A tryptophan on a strand of the target, next to a leucine in a loop, gave this site a hydrophobic patch amid largely charged and polar surroundings. The target was the excreted virulence factor EspC (type VII ESX, diderm) from Actinomycetes, possibly a single domain of it, and the binder was a helical minibinder of 87 residues.

Target sequence: MATDWADVVTRYRDGAELPSMPGARTLKVTGADDGYIYVSHRLWQDKITRAHLEKAMTLLDEGKMTRNYGDVIDHYRTYIADERPTTAATILKDLGYLD

Starting binder: SYEEEVKRRIELFKLLAKLIKKAKKLYGEGSPEVRRLRREVRRVGREIVRLIAAVNKEEALEAVYWMSDEVADDDFRNEMIEVVRRN

Predicted structure:
């Protein structure tokens, strides 16, 4: 059953640091709202679109995208969006959608 | 300032990455338009990496991984890592 976006906002609105693969890096989430999850670094900022993540959640629940973290990057790029697939995968893993 | 110079180039990088996505749809992956844009995004990427690595190599590597995620290009990532190592 797909995660309600209100729960996503609650999870991330006050920030989080997520382990990012590969390379044991950390993704700094700084907030979330009705349309986006925000990520930042001292010199750059970015965001991941709710619509993209919800589509990915749906395909993962339906078994139409792989749950394997290393392989999901190409699936995301193909089926969802050709932008920030590794960042999106990190968030999906934190939400429990990936193995 | 140093941070303004880095941030300006990061915004240019974001624009070039968007233009590559549009050019791929309009002209095809192997087109001269896409190849020109990929050369430009690599040049801008090298400038960003050099500016950051001159001060903090660990932060420069973070920038490489961030930029590589935007362009989804392993050759780009590998080239930028070498730029960090040489500075």
């Amino acid at each position: 059953m797909a995660t309600d976006w209100a729960d996503v906002v609650t999870r991330y609105r006050d920030g989080a640091e997520l382990p990012s693969m590969p390379g044991a890096r950390t993704l700094k989430v700084t907030g979330a709202d009705d349309g986006y999850i925000y990520v930042s670094h001292r010199l750059w900022q970015d965001k991941i679109t709710r619509a993209h993540l919800e589509k990915a959640m749906t395909l993962l629940d339906e078994g139409k995208m792989t749950r394997n973290y290393g392989d999901v990057i190409d699936h995301y790029r193909t089926y969802i969006a050709d932008e920030r697939p590794t960042t999106a995968a990190t968030i999906l893993k934190d939400l429990g959608y990936l193995d | 300032s140093y941070e303004e110079e880095v941030k300006r180039r990061i915004e240019l990088f974001k624009l070039l990455a968007k233009l590559i996505k549009k050019a791929k749809k309009l002209y095809g992956e192997g087109s001269p338009e896409v190849r020109r844009l990929r050369r430009e995004v690599r040049r801008v990427g090298r400038e960003i990496v050099r500016l950051i690595a001159a001060v903090n190599k660990e932060e420069a590597l973070e920038a490489v991984y961030w930029m590589s995620d935007e362009v989804a290009d392993d050759d780009f990532r590998n080239e930028m890592i070498e730029v960090v190592r040489r500075n």

All structures and outcomes here were predicted by a structural model, and none was verified by experiment.

At the start, binder helices 1 and 3 met the target's L43 and W44, while binder D69 hydrogen-bonded to target T86 and T87. Each design was made from, and compared with, the best one so far, called the reference. Mutations always refer to the binder.

With K21Y+W66Y engineered into the binder, the target was predicted to find it a looser partner. Binder K21 had hydrogen-bonded to the backbone of target D82, whereas tyrosine only rested against A81 and D82. On helix 3, Y66 kept target W44 and reached H41, but lost the tryptophan's hydrogen bonds to D46 and R84. Either mutation could have been responsible.

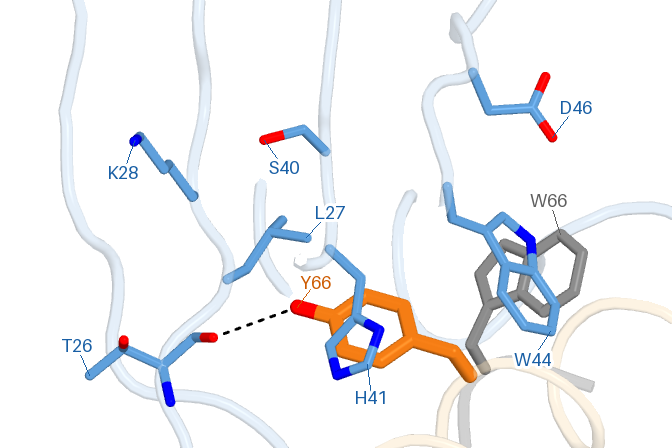
W66Y near target H41, W44 and D46, with the old side chain in gray, the new one in orange and target residues in blue. Dashes in these pictures mark polar contacts in a single prediction; the text goes by what most predictions agree on, which may be fewer bonds.

Introducing K21R+E70I gave a large improvement in predicted binding. Binder E70, on helix 3, had paired with target R84 but also sat near the acidic D46. Isoleucine lay against R84 instead, plausibly relieving that repulsion. On helix 1, R21 exchanged target D82 for a salt bridge with E83, despite nearing R84. The effects could not be separated, and both mutations entered the new reference.

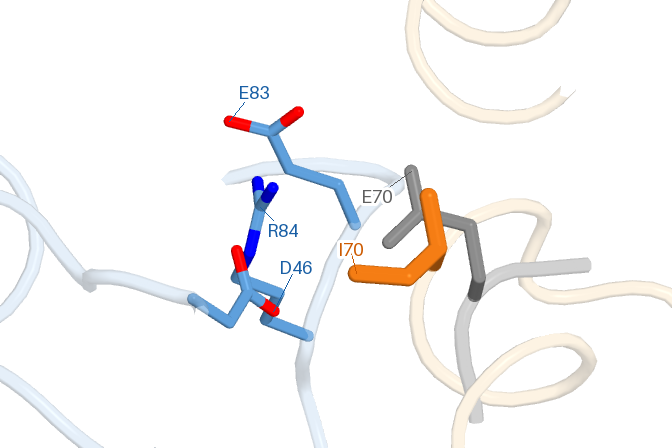
E70I beside target D46, E83 and R84.

When Y65I+A72P was made, the binder was predicted to bind about equally well, and the reference stayed. Binder Y65, on helix 3, had leaned on target P22 and R25, while isoleucine found no lasting partner, suggesting that those contacts mattered little. In the following loop, P72 preserved alanine's contacts with target R77 and D82.

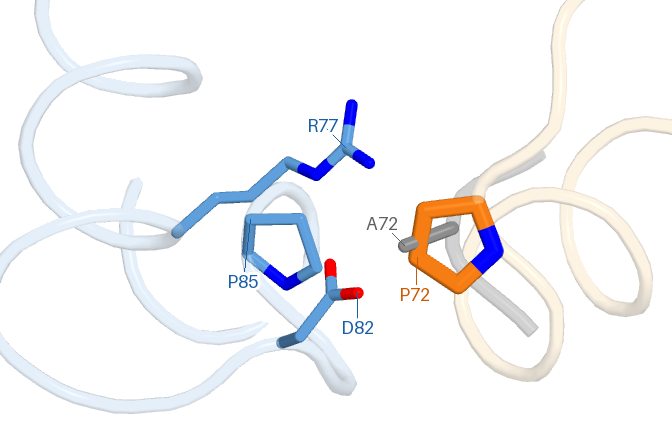
A72P with target R77, D82 and P85.

Much weaker binding was computed for I10W+W66N. Binder I10, on helix 1, had touched both L43 and W44 of the target, but the bulkier tryptophan reached only W44. N66 also kept W44 while losing target D46, and binder K7 and E59 came away from L43. The pair appeared to spoil the fit around the hydrophobic patch.

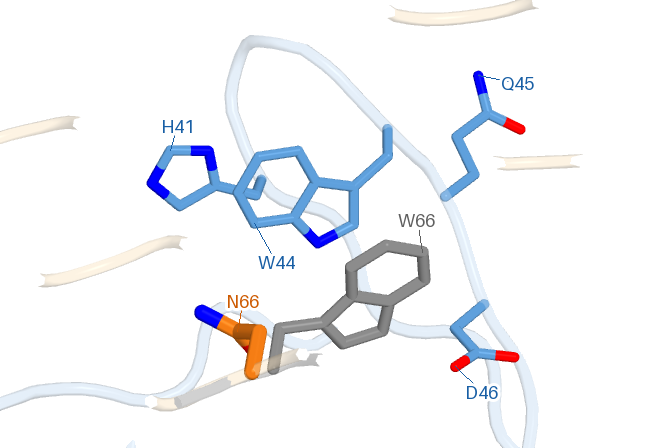
W66N with target H41, W44, Q45 and D46.

Following I10S+E59R+D69E, the target was predicted to be bound far worse than by the reference. The binder could not be placed reliably, so its new contacts were unknown. Serine removed hydrophobic surface that had faced target L43 and W44, arginine reversed a charge paired with target R42, and glutamate lengthened the side chain that had bonded to target T86 and T87.

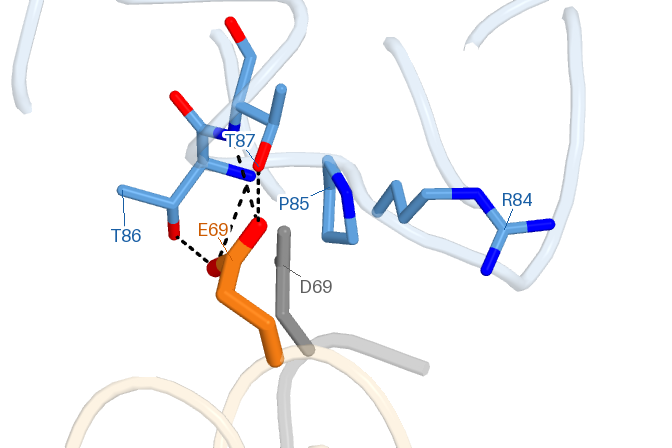
D69E with target R84, P85, T86 and T87.

Engineering in E62H+W66F+I70K, all on helix 3, made the binder a looser partner in the model. H62 lost glutamate's hydrogen bond to target H41, and F66 lost the one to target D46. Yet F66 touched a broader surface, and K70 formed salt bridges with target D46 and E83, albeit close to the positive R84. These mixed changes did not clearly explain the decline.

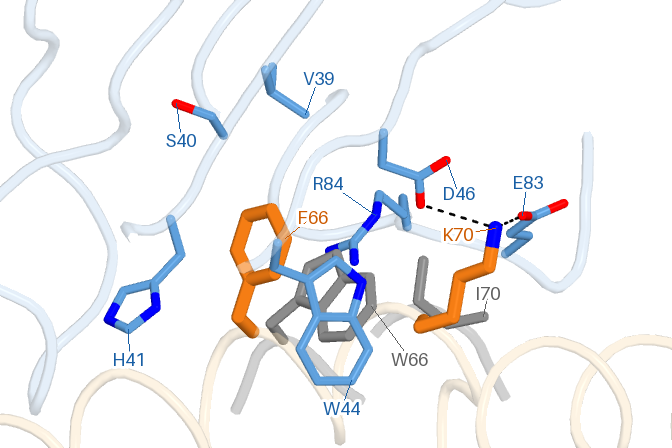
W66F+I70K among target H41, W44, D46, E83 and R84.

Introducing E3L+E62F+A63E brought a steep decline in predicted binding. L3, on helix 1, traded a salt bridge with target R42 for contact with L43, and F62 could not hydrogen-bond to target H41. Binder A63 had sat against target W44. Glutamate there bonded to H41 and W44, but may have paid a price for bringing charge into the hydrophobic patch.

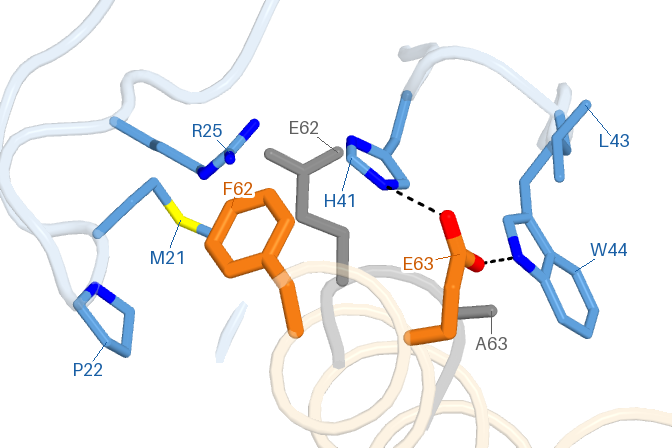
E62F+A63E with target M21, R25, H41 and W44.

With E3L+K24E, the binder was expected to bind far worse. Both helix 1 mutations removed salt bridges. L3 gave up target R42 and only grazed L43, while E24 set a negative charge beside target D82, the lysine's former partner. Poorer charge matching was the likely cause.

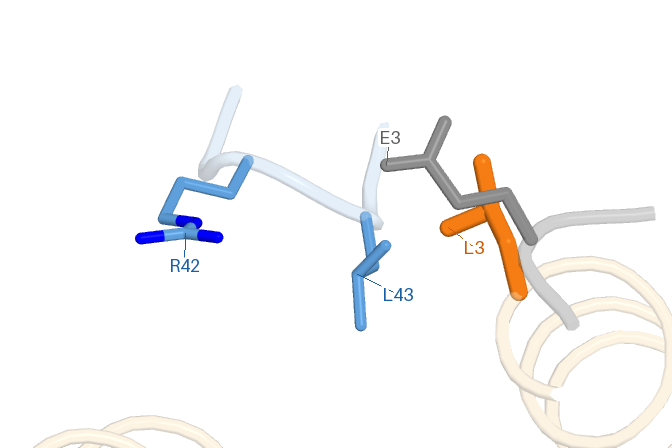
E3L beside target R42 and L43.

Tighter binding was computed for K18E+Y65D+E79I, which became the reference. D65 formed a salt bridge with target R25, where tyrosine had simply rested, and binder E58 paired with the same arginine. However, E18 on helix 1 came near the like-charged target E83, and I79 on helix 4 had no stable target contact, like the glutamate before it. No single mutation could be credited.

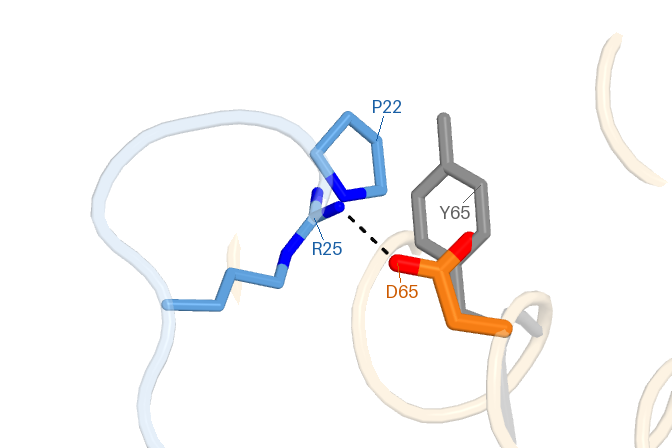
Y65D beside target P22 and R25.

After R21G+E59T+A63I, the modelled target was bound far worse than by the reference. Glycine erased the salt bridge to target E83 and may also have destabilized helix 1. Binder E59, on helix 3, had paired with target R42 and lain along H41 and L43, all of which the shorter threonine scarcely reached. I63 kept alanine's contact with target W44.

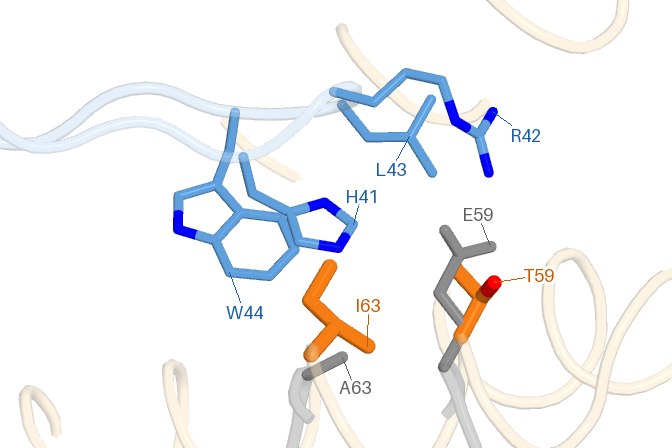
E59T+A63I with target H41, R42, L43 and W44.

With V6K+L61P+A63M built in, the target was predicted to find the binder a far looser partner. No dependable arrangement of the complex emerged, leaving only chemical inference. Lysine put a charge where V6 on helix 1 had met target L43, and methionine added bulk facing target W44. Binder L61 had hardly touched the target, but proline there could have disrupted helix 3.

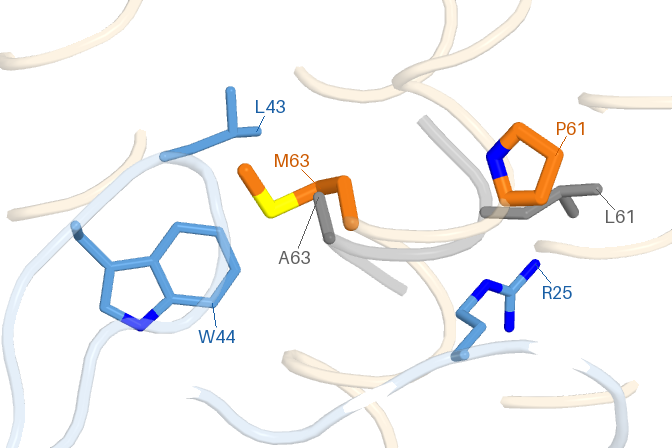
L61P+A63M with target R25, L43 and W44.

Introducing R21K+E59G produced a large drop in computed binding. K21 retained the salt bridge to target E83, though it no longer lay against that residue. G59 lost nearly all contact with target H41, R42 and L43, and binder E3, K7 and I10 also let go of R42 or L43. This pointed toward the glycine, without isolating it.

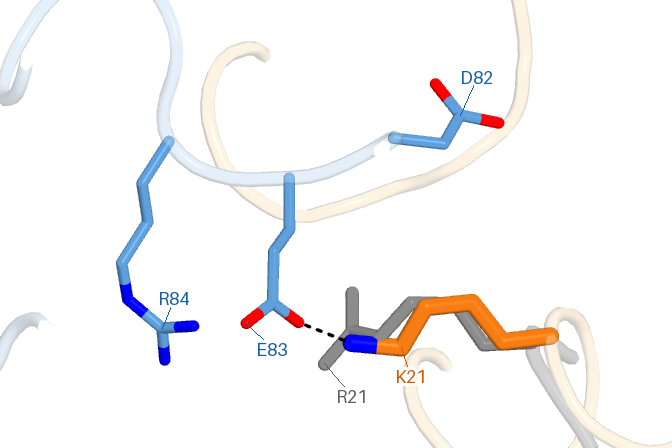
R21K with target D82, E83 and R84.

Once V6L+K14Y+E59Q was made, the binder was predicted to bind worse. L6 still met target L43, and Y14 on helix 1 kept lysine's hydrogen bond to the target Q45 backbone while adding contact with W44 and D46. Neutral Q59 touched target R42 without a salt bridge, and binder E3, K7 and I10 again lost their hold on R42 or L43. Those losses apparently outweighed the additions.

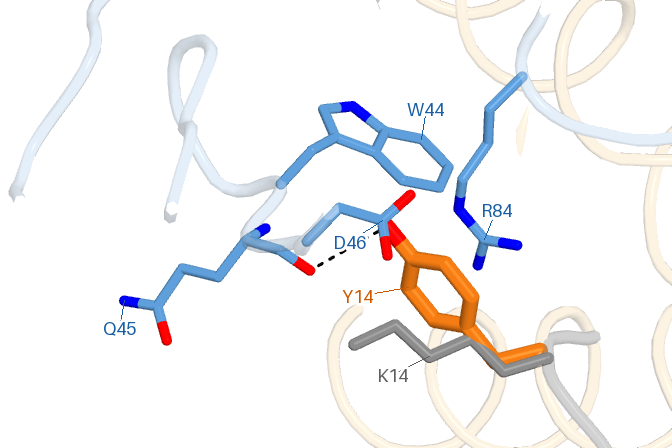
K14Y with target W44, Q45, D46 and R84.

Essentially unaltered binding was computed for E47N+W66F+A72D, which was not carried forward. F66 stayed against target W44 and D46 without tryptophan's hydrogen bond, suggesting that the ring mattered more than the bond, although a new salt bridge from binder K14 to D46 may have compensated. Position 47, on helix 2, remained off the interface, and D72 sat near the like-charged target D82.

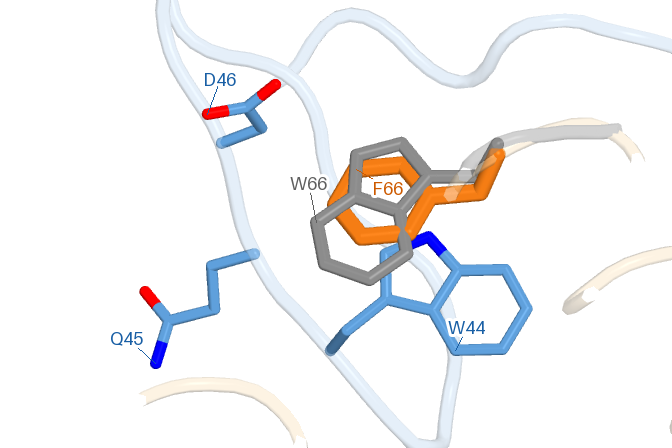
W66F beside target W44, Q45 and D46.

Following I10V+E18K+R21K, the target was predicted to be bound worse than by the reference. Valine, just one carbon smaller than isoleucine, only brushed target L43 and W44. K18 removed an acid from beside target E83, and K21 kept its salt bridge there. Since those charge changes looked benign, the thinner hydrophobic contact was the likeliest explanation.

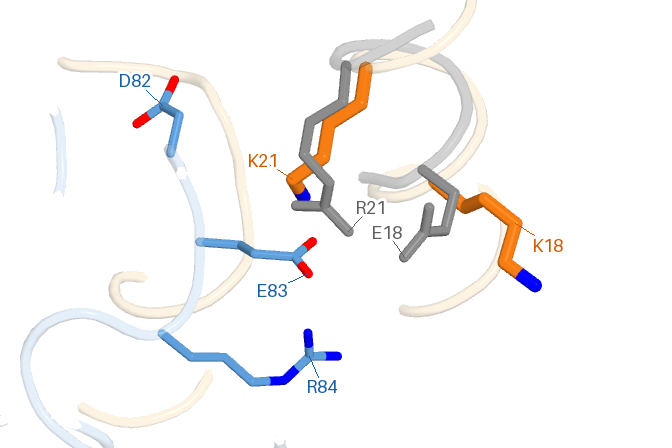
E18K+R21K with target D82, E83 and R84.

Engineering in D65M+W66Y left the binder a roughly unchanged partner in the model, so the reference stood. Y66 reproduced tryptophan's contacts with target W44 and D46, including the hydrogen bond. M65 lost the salt bridge to target R25, which cast doubt on that bridge as the source of the earlier gain. The decline with K21Y+W66Y might likewise have reflected K21Y or the different surrounding sequence.

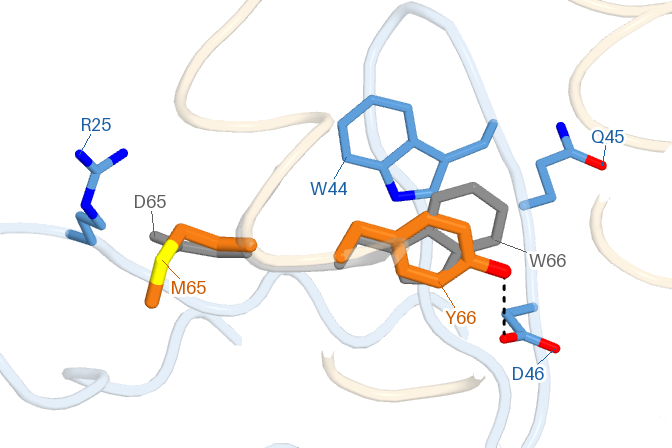
D65M+W66Y with target R25, W44 and D46.

Introducing K7R+I10T+V71A led to a sharp decline in predicted binding. Binder K7 and I10 had both rested on target L43. Arginine made no persistent contact, and the smaller, more polar threonine kept only target W44. Binder I52, on helix 2, also left L43. Loop residue V71 had merely skimmed target R77, so uncovering L43 seemed the more probable cause.

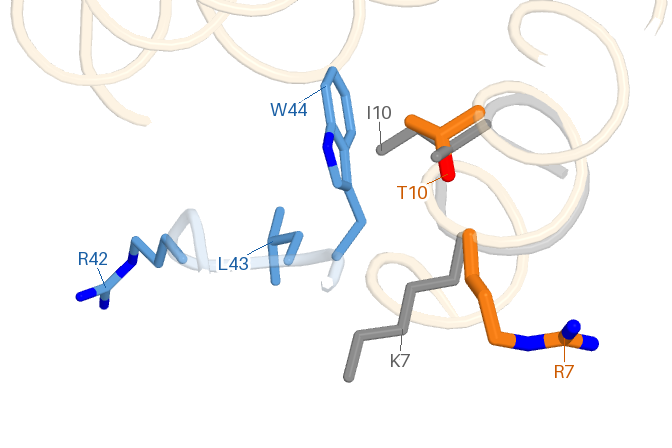
K7R+I10T with target R42, L43 and W44.

With L61G+D69P, the binder was predicted to bind far worse. Binder D69 had hydrogen-bonded to the side chains and backbone of target T86 and T87, and through its own backbone to R84. Proline, which has neither a carboxylate nor a backbone NH, touched only target E83, and the binder shifted on the target. Both new residues also tend to destabilize helices, so helix 3 itself may have suffered.

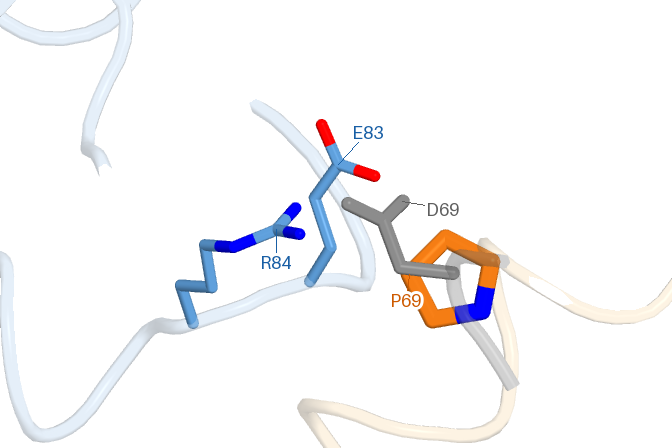
D69P with target E83 and R84, the old binder laid onto the new pose.

The best design overall carried K18E+K21R+Y65D+E70I+E79I. It was predicted to bind far better than the start, with a confidently modelled interface.

Final binder: SYEEEVKRRIELFKLLAELIRKAKKLYGEGSPEVRRLRREVRRVGREIVRLIAAVNKEEALEAVDWMSDIVADDDFRNIMIEVVRRN

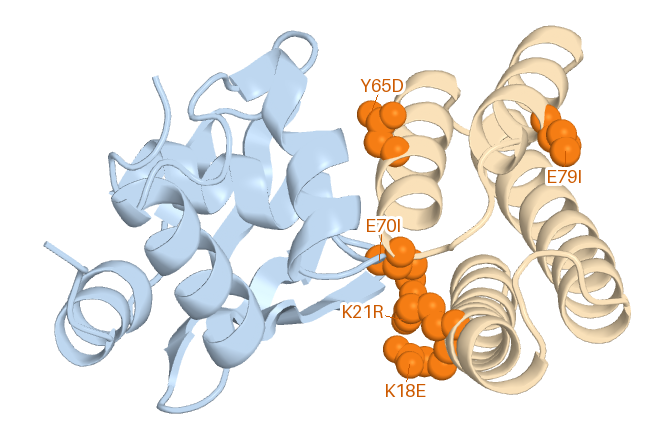
The whole final complex, with the target in pale blue, the binder in pale orange and side chains that differ from the start as orange spheres.

The predictions favored a binder that closely covered target L43 and W44. That meant isoleucine at binder position 10, supported by V6, K7, I52 and a small A63, and an aromatic ring at 66, where tryptophan, tyrosine and phenylalanine each served in comparable designs. Around this patch, they favored binder acids at 3 and 59 for target R42, glutamate at 62 for target H41, and aspartate at 69 for target T86 and T87. Target D82 and E83 were best met by binder K24 and R21, and the largest gain paired that arginine with a hydrophobic I70 against target R84. Binder positions 65 and 72 appeared tolerant.

The predictions disfavored designs that resized binder I10, removed the acid at 59, replaced D69, enlarged A63, put an acid at 24, or placed glycine or proline within the interface helices. Because every design combined mutations, these preferences were inferred from combinations, and were firmest at positions 10 and 59, where several different replacements all accompanied weaker predicted binding.